The target is large ribosomal subunit protein uL23 from Micrococcus luteus.

Target sequence: MSGSINKDPRDVIIAPVVSEKSYGLIDEGKYTFLVDPRSNKSEIKQAVERIFNVDVASVNTLNRSGKRRRTRFGWGQRKSTKRAIVTLKDGTIDIFGGPLA

Starting minibinder sequence: SEEWRRIFRRFLREFRGSPETRRFLEEALRTARSMRDLMRQVVRYLRRNGIDDPEERRAFFELQFEFSLLALAQQ

In silico complex, binder last:
């Protein structure tokens, strides 16, 4: 029983990252998501494929630590975050591409 | 369940696209019999009219994500 391959996509993909920067990547076929920091690329690929019913060509991950936290006051400690930039083999995650229609 | 209606109403509240598209979305919500029916109406409209506005693309991408998650939760 492979637990990592069968993880619930909702535990892996937390939310889309939709900003001006990530929006520009959509025109290049690249989609950015906030993901569980403990996820690996294979888990992220599988989750995106299940959620959107697409084929993923590659996944690039970026760790965004909540660094710069040394105030003993208020904890200024942010949770570590991980982002994934997902590139599709072909097509796009169109607004409501195939799987939801 | 009413969860998809709540998600769509929130989406509409935050929608900053064209007034024409907003009117369509409001009507679609009013007439939809199910989440699937709503999504079919929306997809059909977007295929006919296209979306060139970056803000509208962003909004609809977020909506698709929320509905996809809801659909998976109902498996």
């Amino acid at each position: 029983m492979s637990g990592s391959i069968n993880k619930d996509p909702r535990d892996v993909i937390i939310a889309p990252v939709v900003s001006e920067k990530s929006y520009g990547l959509i025109d290049e076929g690249k989609y950015t998501f906030l993901v569980d920091p403990r996820s690996n690329k294979s888990e992220i690929k599988q989750a995106v494929e299940r959620i959107f019913n697409v084929d993923v060509a590659s996944v690039n991950t970026l760790n965004r630590s909540g660094k710069r936290r040394r105030t003993r006051f208020g904890w200024g400690q942010r949770k570590s975050t991980k982002r994934a930039i997902v590139t599709l083999k072909d097509g796009t995650i169109d607004i409501f591409g195939g799987p939801l229609a | 369940s009413e969860e998809w209606r709540r998600i769509f109403r929130r989406f509409l509240r935050e929608f900053r696209g064209s007034p024409e598209t907003r009117r369509f979305l409001e009507e679609a919500l009013r007439t939809a019999r199910s989440m699937r029916d709503l999504m079919r109406q929306v997809v059909r409209y977007l295929r006919r009219n296209g979306i060139d506005d970056p803000e509208e693309r962003r909004a609809f991408f977020e909506l698709q994500f929320e509905f996809s998650l809801l659909a998976l939760a109902q498996q």

All structures and binding effects described here are model predictions, and experiments might show otherwise.

## Mutant 1

Leu63Pro + Leu69Val alters helix 4 of the starting binder, which has no reliable placement on the target and thus no assignable contacts. The mutant underperforms in silico. Its placement is also uncertain, though proline may disrupt the helix.

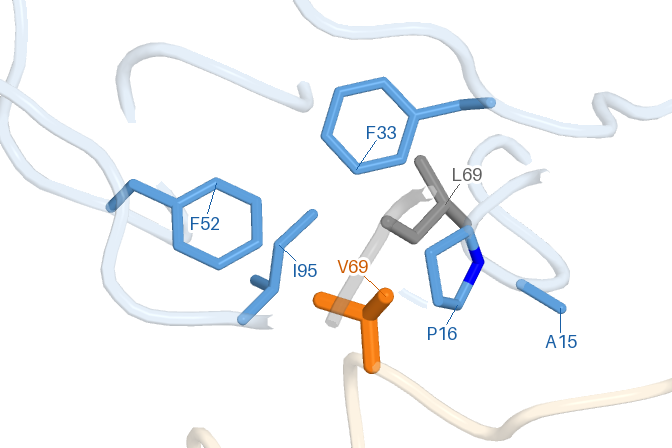
Leu69Val near target Pro16, Phe33 and Phe52, with the old binder laid onto the new pose (old side chain gray, new orange, target residues blue). Only one of the repeated predictions is pictured each time, with dashes for its possible hydrogen bonds; only those that persist from model to model count as bonds in the text.

## Mutant 2

Gln64Asp + Phe65Ile + Ser68Tyr changes three more helix 4 residues without known partners. By the score, it is inferior to the starting design. No dependable interface emerges to explain why.

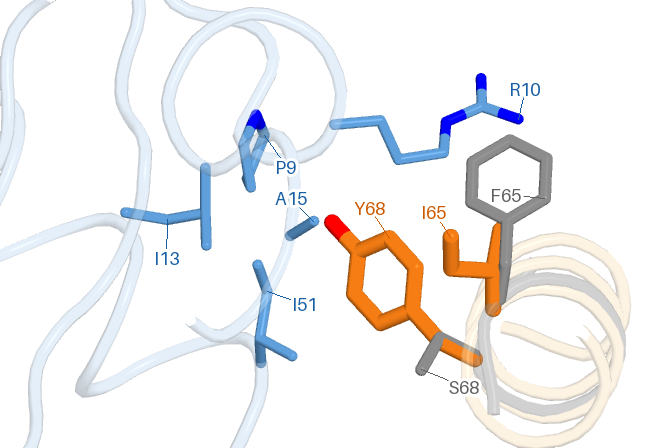
Phe65Ile + Ser68Tyr near target Pro9, Ile13 and Ile51, with the old binder laid onto the new pose.

## Mutant 3

Thr21Val + Val43Thr exchanges similarly shaped residues in helices 2 and 3, neither with established contacts. The mutant is about level with the starting design, and its docking stays unresolved.

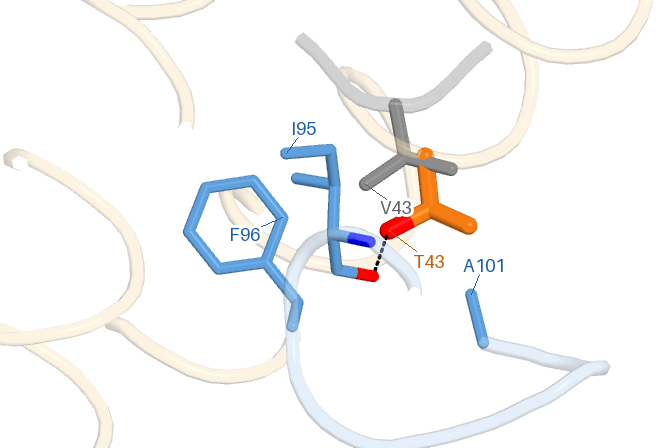
Val43Thr with target Ile95, Phe96 and Ala101.

## Mutant 4

Pro54Arg + Phe60Met + Phe67Asn + Ala73Arg adds positive charge to the still unplaced helix 4 and removes two rings. This combination underperforms in silico. Lost hydrophobic packing could contribute, but the modelled complex is too uncertain to tell.

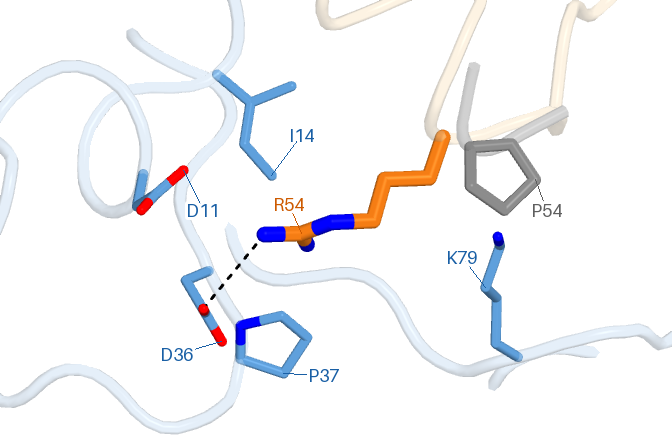
Pro54Arg near target Asp11, Ile14 and Asp36, with the old binder laid onto the new pose.

## Mutant 5

Glu62Tyr + Phe65Ile moves an aromatic ring one turn back along helix 4, between positions with undefined contacts. The result is inferior by the score and again lacks a credible binding mode.

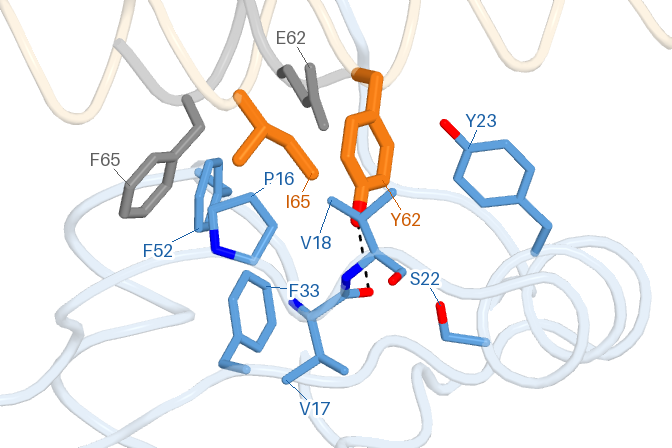
Glu62Tyr + Phe65Ile with target Pro16, Val18 and Tyr23.

## Mutant 6

Pro54Ile + Glu62Phe + Gln64Trp + Leu72Gln brings large aromatics into helix 4, whose partners remain unknown. It underperforms the starting design in silico. The added bulk does not settle the binder on a site.

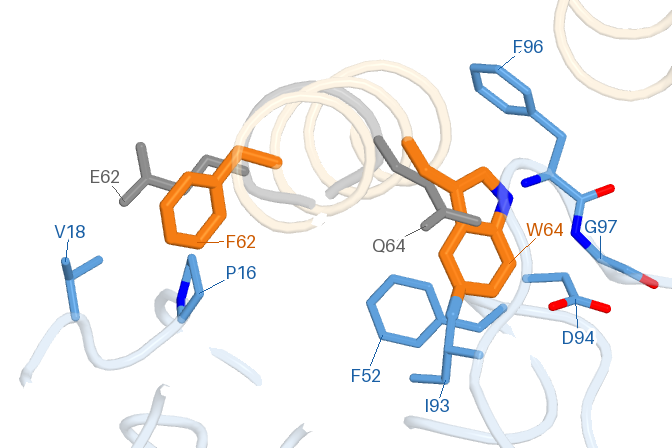
Glu62Phe + Gln64Trp with target Pro16, Phe52 and Phe96.

## Mutant 7

Glu62Leu + Gln64Ile + Phe65Tyr makes two polar positions aliphatic and adds a hydroxyl in the same unplaced stretch. By the score this mutant is inferior, with no trustworthy contacts to interpret.

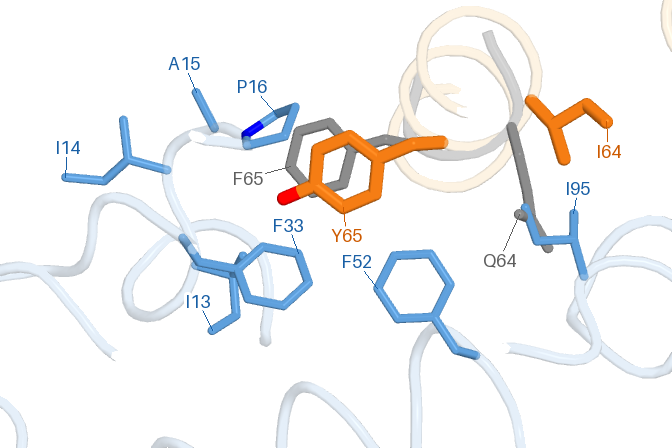
Gln64Ile + Phe65Tyr with target Ile13, Pro16 and Phe52.

## Mutant 8

Met39Tyr + Val43Ala enlarges one helix 3 residue and shrinks another a turn away, neither having defined partners. The mutant far outperforms the starting design in silico and becomes the current lead.

A defined interface now appears. Binder Tyr39 lies against target Phe96, Leu100 and Ala101 and hydrogen-bonds to the Gly97 backbone, while binder Ala43 also meets Phe96. Tyrosine plausibly grips the target's C-terminal tail while alanine leaves room for its aromatic ring, although neither substitution is tested alone.

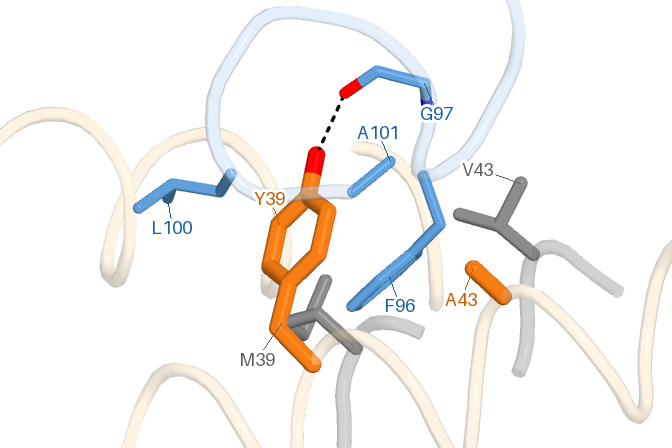
Met39Tyr + Val43Ala with target Phe96, Gly97, Leu100 and Ala101.

## Mutant 9

Tyr39Phe + Val42Leu changes two binder residues touching target Phe96, the first of which also bonds to Gly97. The pair is far inferior to the current lead by the score.

Both still reach target Phe96, but position 39 loses Gly97 and Ala101, and binder Arg36 and Arg40 give up tail contacts. The missing hydroxyl, the larger leucine or both may unsettle the tail.

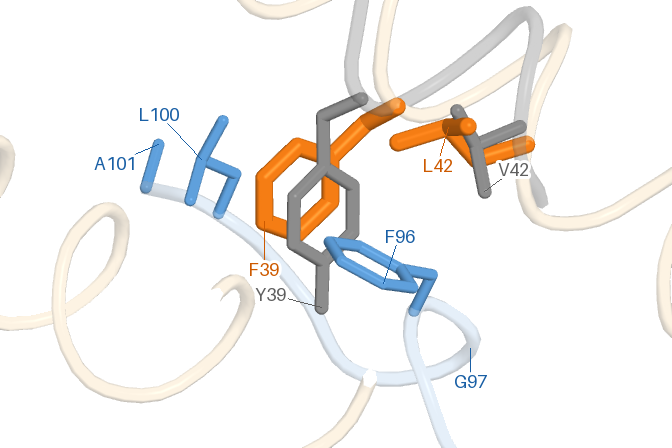
Tyr39Phe + Val42Leu with target Phe96, Gly97 and Leu100.

## Mutant 10

In Val42Ile + Ser68Arg, the outgoing valine contacts target Phe96, and the serine only grazes target Ile51 and Leu100. Superior by the score, this mutant becomes the current lead.

Binder Ile42 keeps the valine's contact. Arg68 rests on target Ile51 and Phe52 and hydrogen-bonds to the Gly98 and Pro99 backbone, while binder Tyr39 shifts its bond to Gly98. Arginine's long stem and polar tip probably link the hydrophobic patch to the tail.

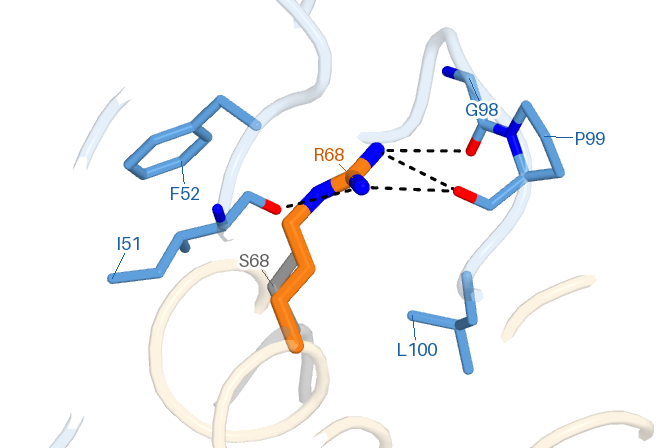
Ser68Arg with target Ile51, Phe52, Gly98 and Pro99.

## Mutant 11

Pro54Ile + Phe65Leu + Gln74Asn alters helix 4. Binder Pro54 touches target Tyr23, Phe65 covers target Ile13 through Pro16 plus Ile51 and Phe52, and Gln74 has no stable partner. The mutant outperforms the current lead in silico and replaces it.

Ile54 meets target Val18, Ser19 and Glu20, Leu65 retains target Ile13, Ala15, Ile51 and Phe52, and Asn74 stays unengaged. Binder Phe61 gains target Phe33, and binder Glu62 gains Pro16, suggesting that the helix seats more comfortably.

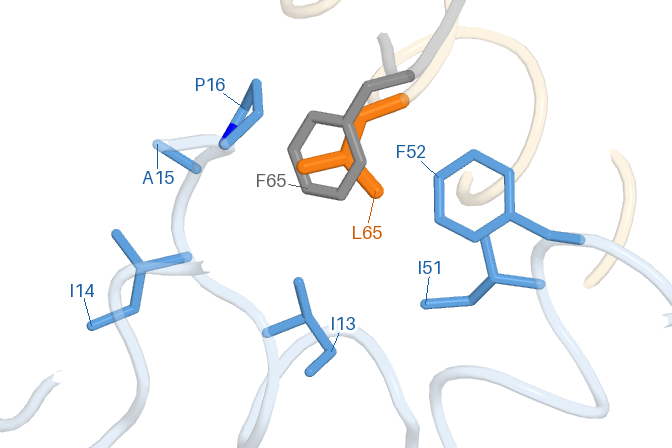
Phe65Leu with target Ile13, Ala15, Ile51 and Phe52.

## Mutant 12

Tyr39His + Glu62Tyr replaces the tyrosine that contacts target Phe96 through Leu100 and the glutamate beside target Pro16. It underperforms in silico by a wide margin.

His39 keeps target Phe96 and Leu100 but loses Pro99 and the glycine backbone bonds, while Tyr62 merely preserves the Pro16 contact. Histidine may be too short to stand in for tyrosine, though position 62 could share the blame.

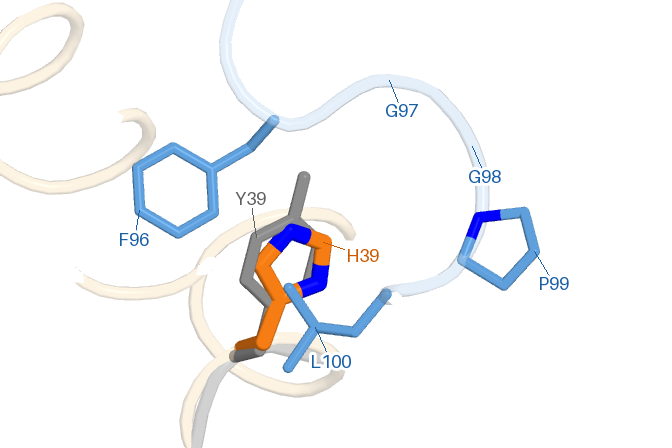
Tyr39His with target Phe96 through Leu100.

## Mutant 13

Arg36Gln + Phe61Ile + Gln64Met + Leu65Ala spans both contacting helices. Binder Arg36 bonds to the target backbone at Ala101, and Gln64 at Asp94 and Phe96. Phe61 sits among target Pro16, Val18, Phe33, Phe52 and Ile93, with binder Leu65 on the adjoining patch.

The mutant is far inferior by the score and no longer docks reliably. Shrinking two hydrophobic anchors while changing two hydrogen-bonding residues probably removes too much at once.

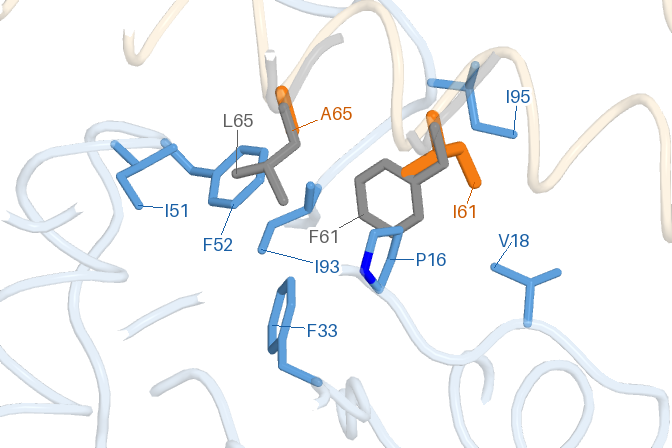
Phe61Ile + Leu65Ala near target Pro16, Phe33 and Phe52, with the mutant laid onto the earlier design's pose.

## Mutant 14

Met35Ile + Phe61Leu + Gln64Leu + Leu69Met revisits that phenylalanine and glutamine, together with Met35, which touches target Leu100, and Leu69, which touches target Pro9, Arg10 and Ile51. In silico, it greatly underperforms the current lead.

Ile35 disengages, Leu61 reaches only target Pro16 and Ile95, and Leu64 meets target Phe52 and Phe96 without hydrogen bonds. Met69 adds target Ile13, but binder Tyr39 and Arg68 lose bonds to the tail. Poorer packing and lost polar contacts likely combine.

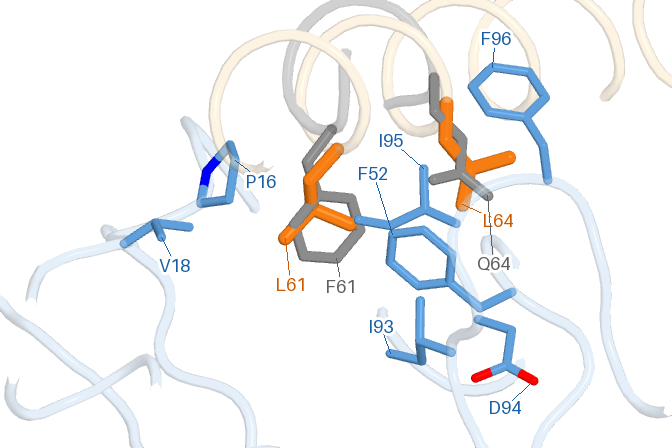
Phe61Leu + Gln64Leu with target Pro16, Phe52, Asp94 and Phe96.

## Mutant 15

Ile54Pro + Arg57Lys + Glu62Tyr changes binder residues that respectively touch target Val18 through Glu20, Tyr23 and Ile95, and Pro16. The result is far inferior by the score.

Pro54 only brushes target Tyr23, Lys57 keeps just Ile95, and Tyr62 adds target Ala15. Reduced contact at the start of helix 4 is a plausible cause, but the substitutions cannot be separated.

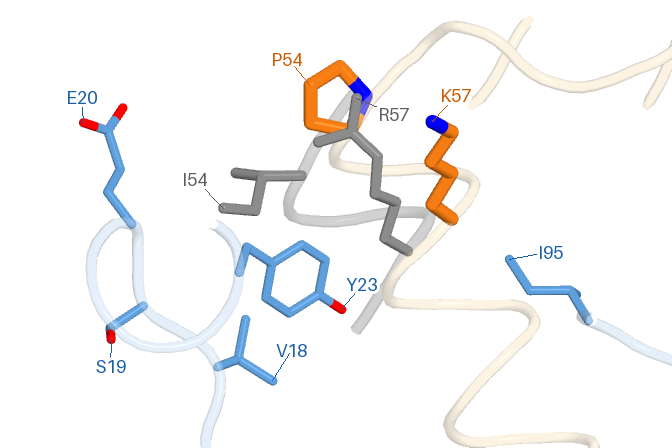
Ile54Pro + Arg57Lys with target Val18, Tyr23 and Ile95.

## Mutant 16

In Ile51Val + Arg57Tyr + Phe61Ile + Gln75Glu, the binder's own Ile51 starts against target Ile95, and Arg57 against target Tyr23 and Ile95. Phe61 occupies its hydrophobic patch, and Gln75 skims target Ala101. The score is essentially unchanged, so the current lead stays.

Val51 scarcely reaches target Ile95, and Ile61 retains only Pro16. However, Tyr57 adds target Val18 and Ile26, and Glu75 forms a salt bridge with target Arg50. These gains may offset the lost ring.

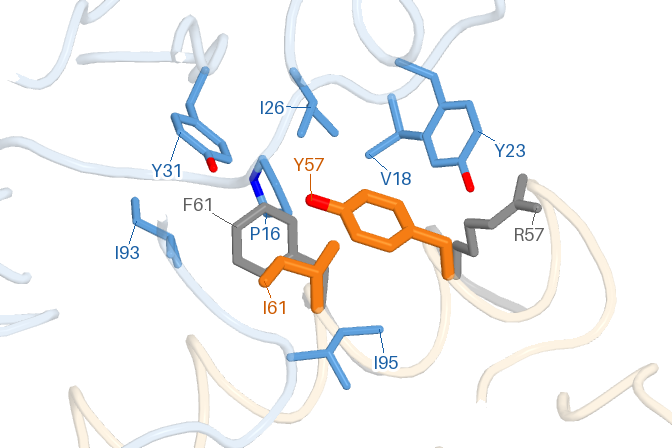
Arg57Tyr + Phe61Ile with target Pro16, Val18, Tyr23 and Ile26.

## Mutant 17

Leu29Phe + Ile42Phe + Leu46Val + Gln64Asp changes Leu29, which has no lasting target contact, and three binder residues around target Phe96. Of these, Gln64 also bonds to the target's Asp94 and Phe96 backbone. The mutant is superior by the score and is carried forward.

Phe42 meets target Phe96, Val46 touches it lightly, and Phe29 remains off the interface. Asp64 keeps target Ile95 and Phe96 but drops the Asp94 bond. Binder Ala71 and Leu72 gain target Leu100 and Ala101, respectively. Repacking around the tail may explain the gain, which comes even though binder Tyr39 loses its hydrogen bonds.

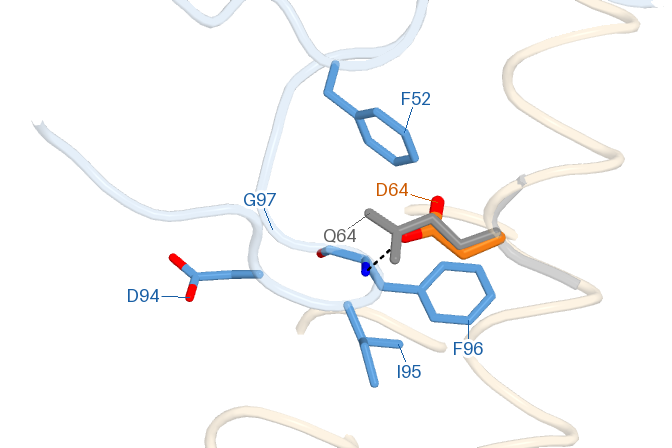
Gln64Asp with target Asp94, Ile95 and Phe96.

## What the predictions favor

Mutant 17 is the best design overall. It accumulates the substitutions of mutants 8, 10, 11 and 17, far outperforms the starting design in silico and has a confidently predicted interface.

Final sequence: SEEWRRIFRRFLREFRGSPETRRFLEEAFRTARSMRDLYRQFARYVRRNGIDDIEERRAFFELDLEFRLLALANQ

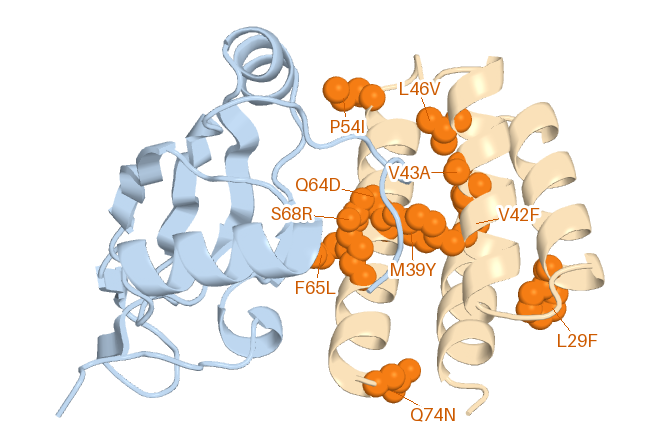
The final complex, with the target pale blue, the binder pale orange and side chains that differ from the start as orange spheres.

The predictions favor a binder that encloses Phe96 in the target's tail, using aromatics at positions 39, 42, 60 and 67 beside a small Ala43. Tyrosine is preferred at 39, although its hydrogen bonds are not indispensable. Arg36 and a polar residue at 64, glutamine or aspartate, engage the tail's backbone.

Along helix 4, they favor Ile54 against target Val18, Phe61 among target Pro16, Phe33 and Phe52, and Leu65 and a long Arg68 over target Ile51 and Phe52. They disfavor combinations that restore proline at 54, put phenylalanine or histidine at 39, make 64 hydrophobic, replace Glu62, or shrink 61 without compensating contacts. Because every mutant carries several substitutions, each of these single-position preferences remains an inference.